Nanobody variants against a PH domain-containing protein from Bacillaceae

A phenylalanine on a β-strand, ringed by nanobody side chains, is the landmark of this site on a PH domain-containing protein from Bacillaceae. The site is made mostly of strands and mixes aromatic, polar and charged residues.

Target sequence: MTNHQRHDNHILAKQEIIIIEQKIEWFEKKQVTYQDFIYLYSNSLKTSGHVYPLNEVFDISYRWSKGQIGFLYIHTTGGVRTFHIQSDPRFFISEFRRTSHL

Starting nanobody: EVQLVESGGGVVQPGGSLRLSCAASGFTVSTSTMYWYRQAAGIERELIAAISSRGYIYYVDSVKGRFTISRDNSENTMYLQMNSLRAEDTGLYYCARFDDDLFTGTIDTSNLASWGQGTLVTVSS

Computed backbone of the complex, before any changes:
């Protein structure tokens, strides 16, 4: 369909994240969780709702311990974006740093 | 209690220099991700420099080569050395600290920062 995917579709790394949503069913509040990913490409990070050019991302940091839901922080020129994680992000962060020459 | 106090602003001629200080209490500067922002009149606040908890440093293109961020562990203070100042550098300069401790215990946390009050820099001929 389009040619722009030839450079942006090569995934260098990915990080599992958890999306937590509140729903109202039958007059009850329920938490619904599902898995999603953040993808690292040669010049961008892609999330389910946003694409970040790498020149706008100056760091990725985290707060996570084995067996717990933790946080991944994407530090951008427009602010910090926070995601829930339940797996070790250190490989993803290492690949980000290598790709961004950080 | 986390506090950030900026100082060192003032009036300077184009081409001059200033050093801003961000004195911190309630946390350790050397292991924190910290930022310098500036806000000119009528313009949105702009991130101009940052230093990550691991020591990686970011500068926006408009200040690269002119501004230097640093920290002094013994004084628990972050600095911004501003050289070759231009009229466009005029604005209110804020330091900020990334602070995820303020929001631990909620699942849907978003951008987290503690802010200082700012120090005014005026570059005029």
């Amino acid at each position: 369909m389009t040619n722009h995917q030839r450079h942006d579709n090569h995934i260098l790394a990915k990080q599992e994240i958890i999306i937590i949503e509140q729903k109202i069913e039958w007059f009850e509040k329920k938490q619904v969780t599902y898995q999603d990913f953040i993808y690292l490409y040669s010049n961008s990070l892609k999330t389910s709702g946003h694409v970040y050019p790498l020149n706008e991302v100056f760091d990725i940091s985290y707060r996570w311990s084995k067996g717990q839901i933790g946080f991944l922080y994407i530090h951008t020129t427009g602010g910090v974006r926070t995601f829930h994680i339940q797996s070790d992000p250190r490989f993803f962060i290492s690949e980000f740093r290598r790709t961004s020459h950080l | 209690e986390v506090q950030l106090v900026e100082s060192g602003g003032g009036v300077v001629q184009p081409g001059g220099s200033l050093r801003l200080s961000c004195a911190a209490s309630g946390f350790t500067v050397s292991t924190s991700t910290m930022y310098w922002y500036r806000q000119a009149a009528g313009i949105e606040r702009e991130l101009i420099a940052a230093i990550s908890s691991r020591g990686y440093i970011y500068y926006v293109d408009s200040v690269k080569g002119r501004f230097t961020i640093s920290r002094d562990n013994s004084e628990n203070t972050m600095y911004l050395q501003m050289n070759s100042l231009r009229a466009e550098d005029t604005g209110l300069y804020y330091c900020a600290r990334f602070d995820d401790d303020l929001f631990t215990g909620t699942i849907d946390t978003s951008n987290l920062a503690s802010w200082g009050q700012g120090t005014l820099v005026t570059v005029s001929s």

All structures and binding changes here come from a predictive model's assessment of each variant, not from measurement. Numbering is sequential along each chain, and residues belong to the binder unless marked as the target's.

At the start, that phenylalanine, target Phe58, meets the binder's Tyr35, Leu47, Ala50 and Tyr58. CDR1 also lies against target His75, CDR2 reaches target Asp59, Arg97 and Leu102, and CDR3 covers a patch that includes target Arg63, Tyr73 and Val80. Each trial mutates the best design so far, the incumbent, and is compared with it.

1. What does Phe98His in CDR3 do? Predicted affinity decreases sharply, and the starting design remains the incumbent. Phe98 rests against target Tyr73, His75 and Val80, whereas the histidine variant cannot be placed reliably on the target. There are no new contacts to compare, but a smaller, more polar ring may suit this largely aromatic and nonpolar patch poorly.

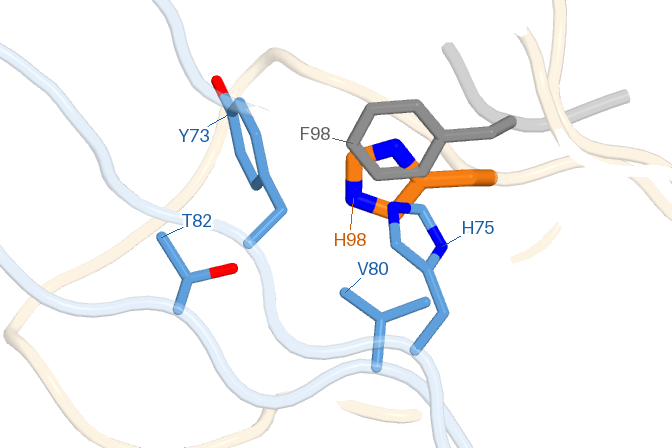
Phe98His beside target Tyr73, His75, Val80 and Thr82, with the old side chain gray, the new one orange and target residues blue. These views use one predicted model apiece and draw its polar contacts as dashes; the description keeps to bonds found in a majority of the models.

2. How does Thr33Ile in CDR1 fare? The modelled interaction gets stronger, and Ile33 is carried forward. Both side chains touch target His75, but isoleucine replaces a hydroxyl with hydrocarbon, which may cover the ring better. Elsewhere, Leu112 gains contact with target Tyr73 and Ile107 leaves target His84.

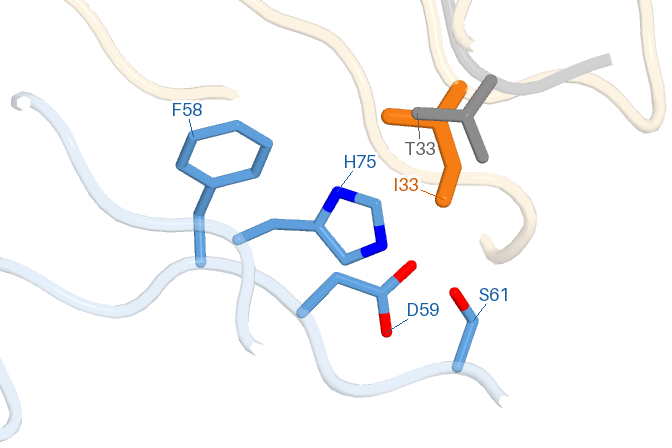
Thr33Ile with target Phe58, Asp59, Ser61 and His75.

3. What follows from Tyr56Asn in CDR2? The mutation is expected to enhance affinity and joins the incumbent. Tyrosine lies against target Phe58 and Leu102, while asparagine keeps only the latter, and Leu112 loses target Tyr73. Lost contacts do not explain a gain, though a compact polar side chain may be easier to accommodate here.

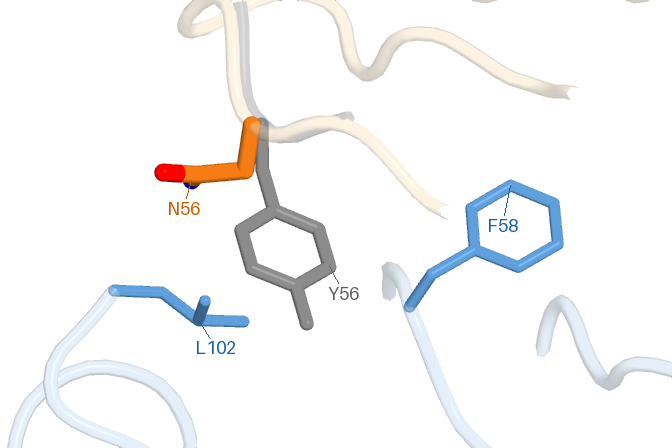
Tyr56Asn with target Phe58 and Leu102.

4. What is the effect of Asp100Pro in CDR3? The variant is expected to be a much weaker binder and is set aside. Proline still touches target Arg63 and Tyr73, but lacks aspartate's salt bridge to the first and hydrogen bond to the second. Those losses probably matter, and proline's rigid backbone may also reshape the loop, since the contacts of Phe103, Ile107 and Leu112 change.

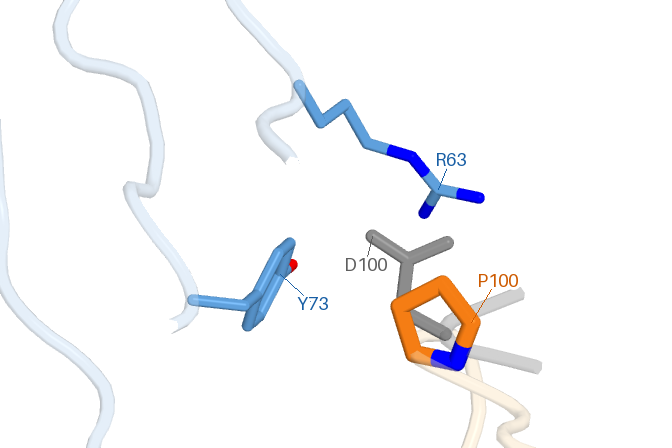
Asp100Pro with target Arg63 and Tyr73.

5. How does Asn56Leu in CDR2 compare with the incumbent? Predicted affinity decreases steeply, so Asn56 stays. Leucine touches target Leu102 just as asparagine does, but in CDR3 Phe103 loses target Tyr73 and Leu112 loses target Val80. Pairing two leucines looks attractive, yet the result suggests that this position prefers a polar amide to a hydrocarbon of similar size.

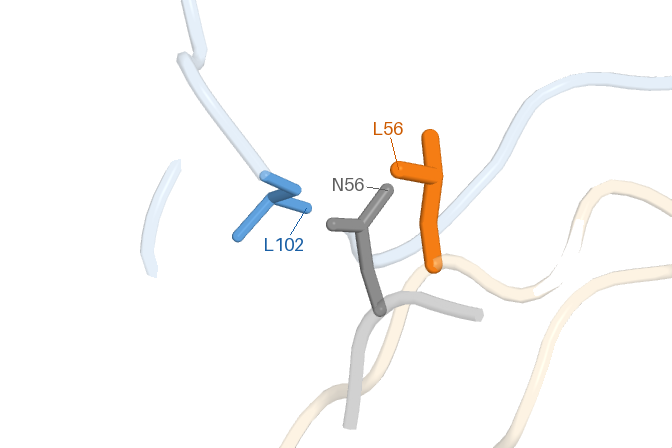
Asn56Leu with target Leu102.

6. What about Asn56Met at the same position? The modelled interaction gets much weaker, and the incumbent stands. Methionine preserves the contact with target Leu102. Meanwhile Thr109 gains target Thr82, Leu112 trades target Val80 for target Tyr73, and Phe103 loses that tyrosine. A flexible chain fares poorly too, so leucine's branching is unlikely to be the whole problem.

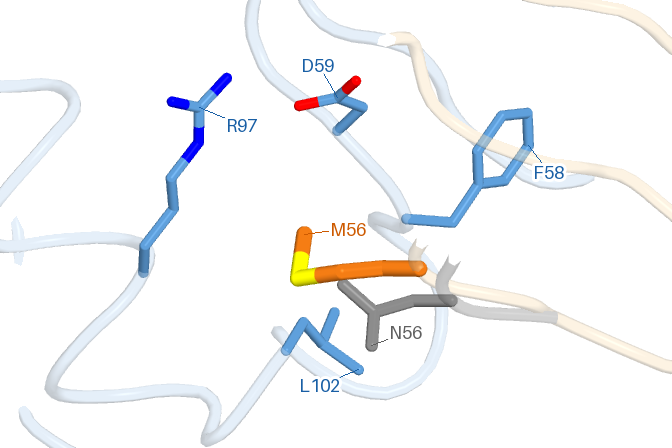
Asn56Met with target Phe58, Asp59, Arg97 and Leu102.

7. What happens with Ser53Arg in CDR2? It is expected to reduce affinity greatly and is not kept. Serine only grazes target Asp59, and arginine does no more, forming no salt bridge despite its opposite charge. Packing by Asp100, Phe103 and Leu112 is reduced, which hints that the added bulk disturbs how the binder sits.

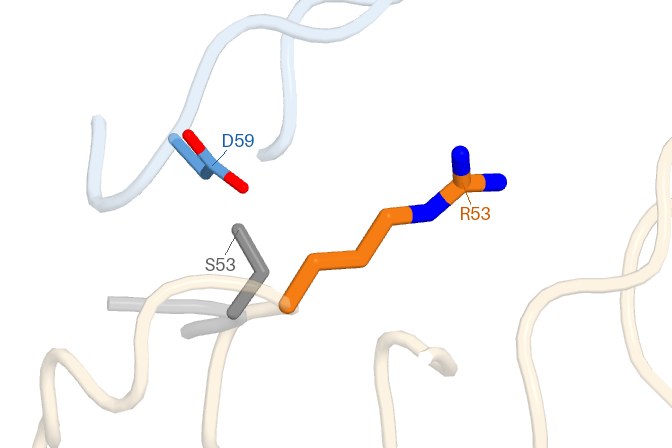
Ser53Arg with target Asp59.

8. Where does Ser52Thr in CDR2 lead? Predicted affinity increases, and this variant becomes the incumbent. Threonine lies against target Asp59 as serine does, while framework residue Leu47 picks up contact with target Phe58. The extra methyl group may fill a little space or steady the loop while preserving a hydroxyl near the acid.

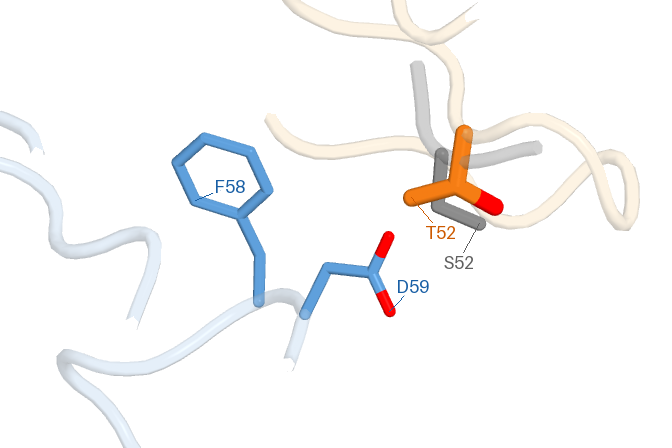
Ser52Thr with target Phe58 and Asp59.

9. How does the design respond to Phe98Trp in CDR3? The modelled interaction gets far weaker, so Phe98 remains. Tryptophan meets the same target residues, Tyr73, His75 and Val80. However, Asp100 loses its hydrogen bond to target Tyr73, Phe103 leaves that ring, and Leu112 leaves target Val80. The larger indole seems to displace its neighbours, and a new hydrogen bond from Thr109 to target Thr82 does not compensate.

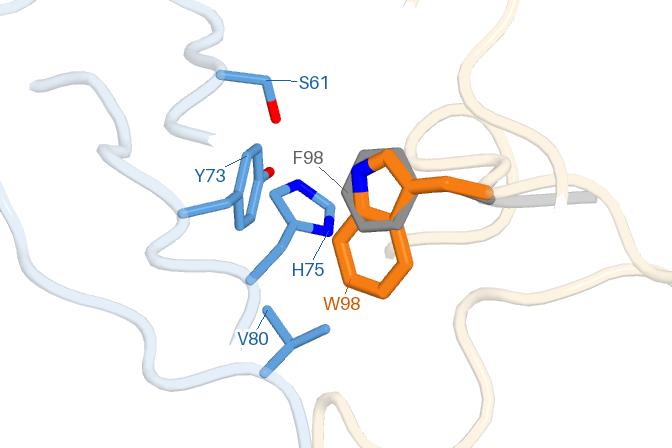
Phe98Trp with target Ser61, Tyr73, His75 and Val80.

10. What does Phe98Leu do at this position? A much weaker binder is expected, and the mutation is dropped. The variant has no dependable bound arrangement to compare with phenylalanine's fit against target Tyr73, His75 and Val80. Leucine is nonpolar but lacks a flat ring, so hydrophobicity alone appears insufficient.

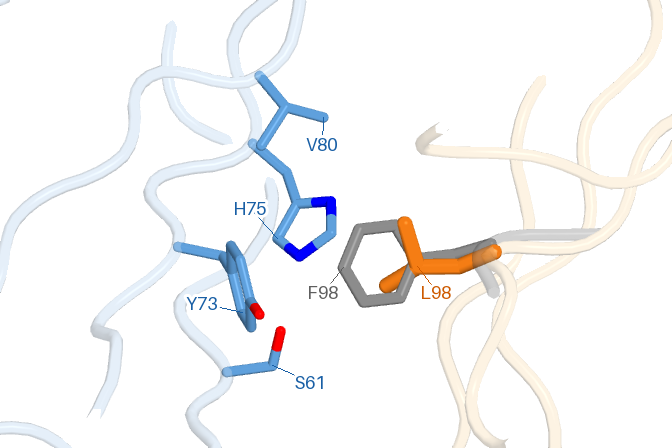
Phe98Leu, laid onto the earlier design's pose, with target Ser61, Tyr73, His75 and Val80.

11. How does Leu112Lys in CDR3 turn out? Predicted affinity decreases by a wide margin, and Leu112 is retained. In this comparison leucine contacts target Tyr73 and Val80, whereas lysine merely brushes target Tyr73 and Thr82. Phe103 also loses target Tyr73. A charged tip that favors water is probably a poor substitute for hydrocarbon beside the target's valine.

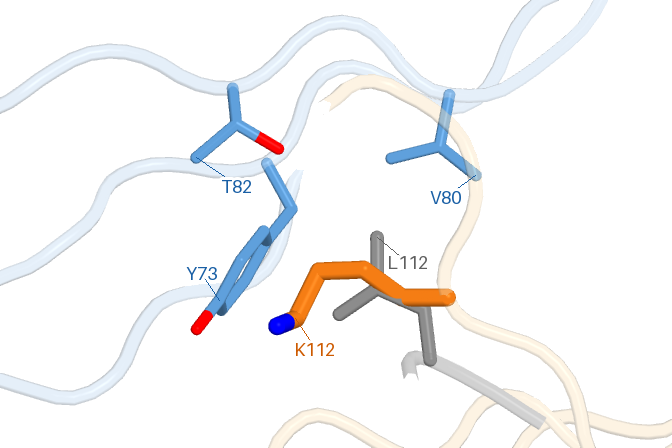
Leu112Lys with target Tyr73, Val80 and Thr82.

12. What comes of Phe98Val in CDR3? It is expected to reduce affinity severely, leaving the incumbent unchanged. The prediction offers no trustworthy placement for this variant. Valine is short and branches near the backbone, so it plausibly cannot span target Tyr73, His75 and Val80 as phenylalanine does.

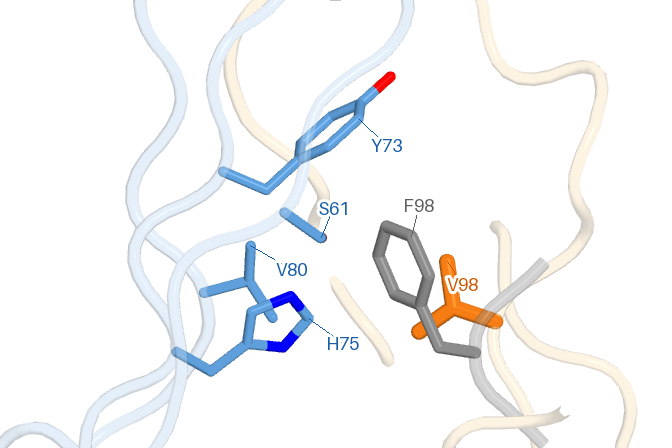
Phe98Val, laid onto the earlier design's pose, with target Ser61, Tyr73, His75 and Val80.

13. What do Asp101Lys and Phe103Ile, both in CDR3, do together? The variant is expected to be a stronger binder, and both mutations are carried forward. Asp101 forms a salt bridge with target Arg63, and Phe103 lies against target Phe71, Tyr73 and Thr82, yet neither replacement holds a consistent target contact. Instead, Ile107 and Thr109 settle against target Phe71. The loop may find a better overall fit, but neither mutation can be credited alone.

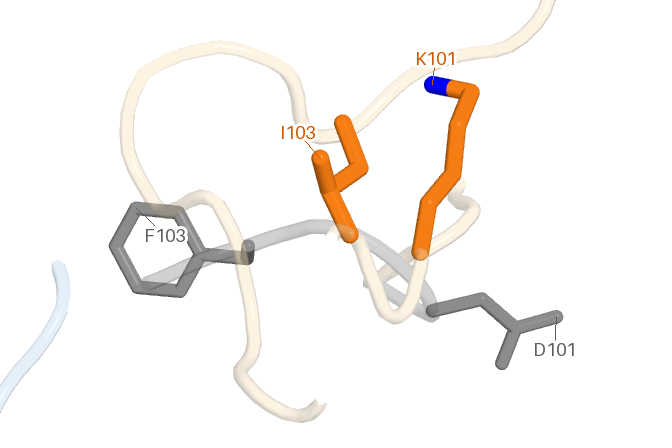
Asp101Lys and Phe103Ile, with the old binder laid onto the new pose and no target residue near enough to draw.

14. How does Asp100Pro behave in this altered CDR3? The modelled interaction gets much weaker, and Asp100 stays. Proline touches target Tyr73 but gives up both the hydrogen bond to it and the salt bridge to target Arg63. Thr109 also loses target Phe71. A large penalty in both backgrounds supports a role for the carboxylate, although backbone strain could contribute.

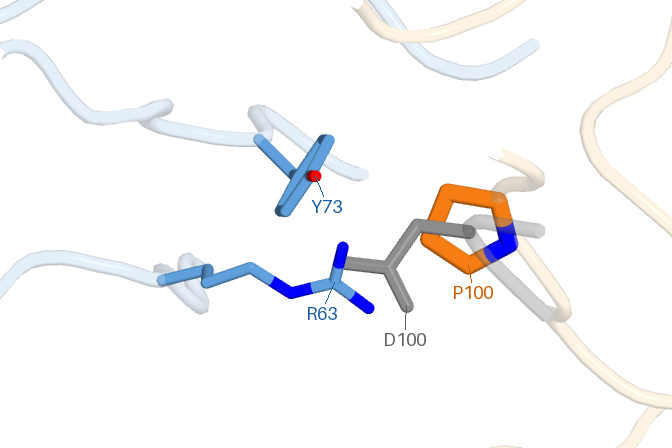
Asp100Pro with target Arg63 and Tyr73.

15. What is the result of Thr52His in CDR2? Predicted affinity decreases sharply, so the incumbent keeps Thr52. Histidine extends beyond threonine's partner, target Asp59, to target Phe58 and His75, and Arg54 gains a hydrogen bond to the backbone of target Leu102. The added contacts do not account for the decline; the ring may crowd a space suited to a small side chain.

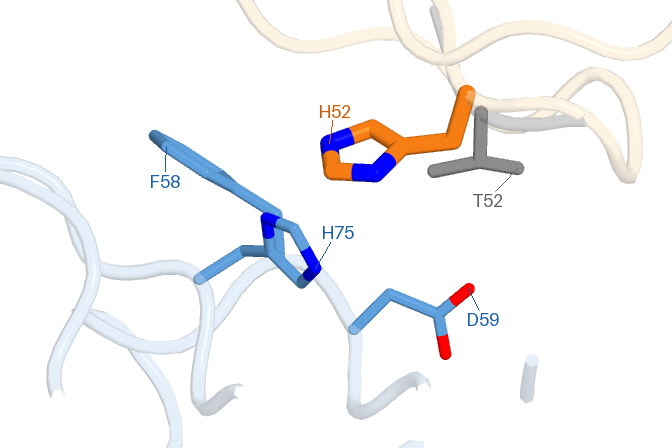
Thr52His with target Phe58, Asp59 and His75.

16. How does Leu112Val in CDR3 compare? It is expected to reduce affinity and is not adopted. Both residues touch target Val80. Hydrogen bonds appear from Tyr35 to target His75 and from the Asp100 backbone to target Arg63, while Ile103 replaces Ile107 against target Phe71. These shifts give no clear explanation, though the shorter valine may fit less snugly.

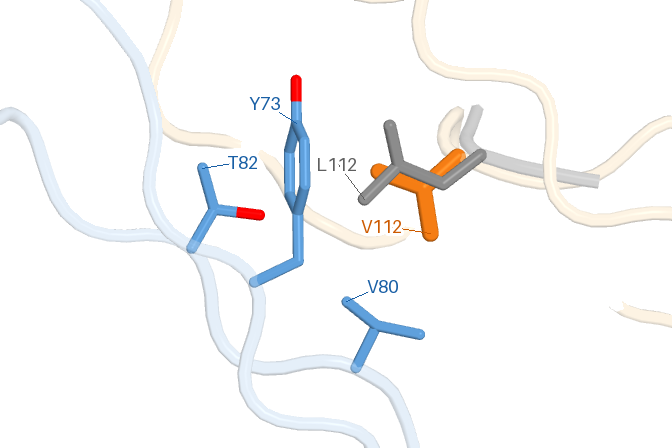
Leu112Val with target Tyr73, Val80 and Thr82.

17. What does Tyr58Phe in the binder's CDR2 do? Predicted affinity is essentially unchanged, and the incumbent keeps Tyr58. Either ring rests against target Phe58 and Thr77. This suggests that the aromatic surface does the work and the hydroxyl adds little.

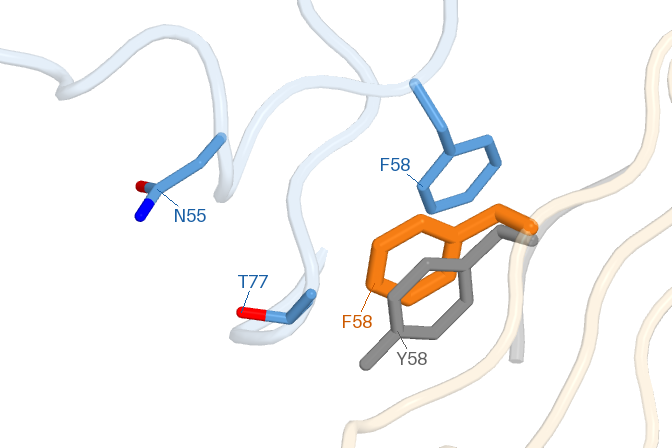
Binder Tyr58Phe with target Asn55, Phe58 and Thr77.

18. What follows from Arg54Gln in CDR2? The modelled interaction gets weaker, so Arg54 remains. Arginine lies against target Arg97 despite their like charges, and glutamine keeps that contact while removing the repulsion. Charge alone would therefore point the other way. Arginine's reach and flat guanidinium group may provide packing that outweighs the electrostatic cost.

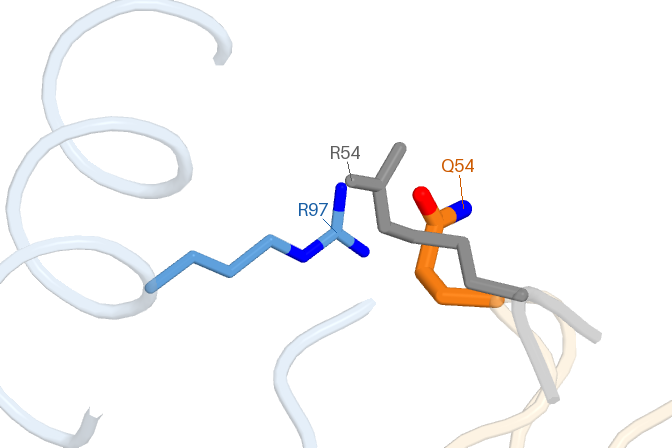
Arg54Gln with target Arg97.

19. How do Asn56Ser in CDR2 and Asp100Pro in CDR3 fare together? The variant is expected to be a far weaker binder, and neither mutation is kept. Serine only skims target Leu102, which asparagine contacts more fully. Proline stays against target Tyr73 but forfeits that hydrogen bond and the salt bridge to target Arg63, and Thr109 loses target Phe71. Asp100Pro alone is very costly, so the effect of serine remains unknown.

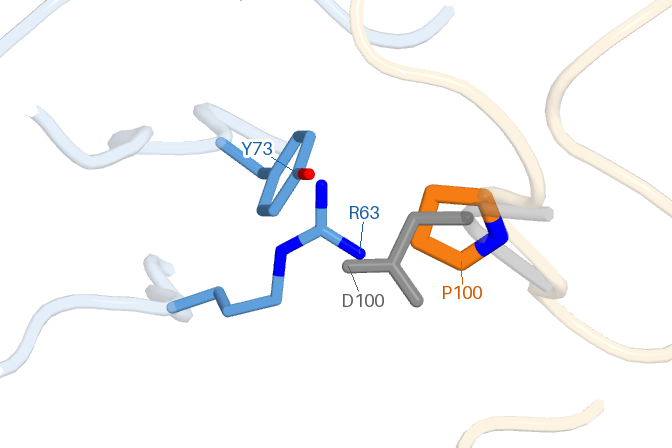
Asp100Pro with target Arg63 and Tyr73.

The best design overall is the incumbent from trial 13, which carries Thr33Ile, Ser52Thr, Tyr56Asn, Asp101Lys and Phe103Ile. It is expected to be a much stronger binder than the start, and its interface is predicted with confidence.

Final nanobody: EVQLVESGGGVVQPGGSLRLSCAASGFTVSTSIMYWYRQAAGIERELIAAITSRGNIYYVDSVKGRFTISRDNSENTMYLQMNSLRAEDTGLYYCARFDDKLITGTIDTSNLASWGQGTLVTVSS

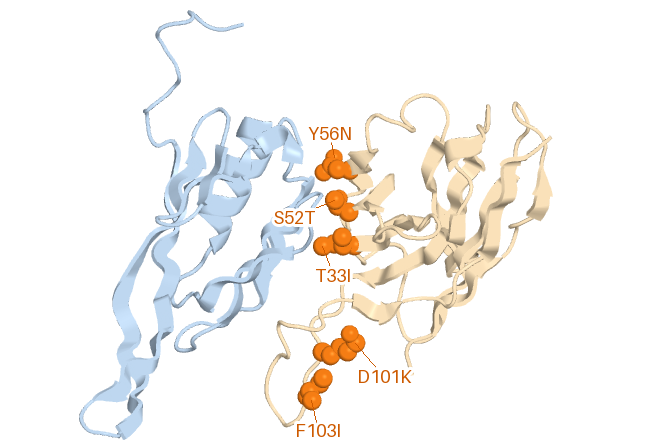
The whole final complex, with the target pale blue, the binder pale orange and side chains that differ from the start as orange spheres.

In CDR3, the predictions favor phenylalanine at position 98, against target Tyr73, His75 and Val80, and aspartate at 100, linking target Arg63 and Tyr73. Leucine at 112 is preferred beside target Val80. Lys101 and Ile103 are favored as a pair, in a loop that brings Ile107 and Thr109 onto target Phe71.

Elsewhere, the favored design surrounds target Phe58 with Tyr35, Leu47, Ala50 and an aromatic ring at binder position 58, where tyrosine and phenylalanine serve about equally. The predictions also favor nonpolar isoleucine at 33 against target His75, small threonine at 52 beside target Asp59, arginine at 54 along target Arg97, and polar asparagine at 56 by target Leu102.

They disfavor a smaller, larger or more polar residue at 98, proline at 100, lysine or valine at 112, histidine at 52, arginine at 53, glutamine at 54, and leucine or methionine at 56. Across the site, predicted affinity appears to depend more on side chains of fitting size and polarity than on added contacts or simple charge matching.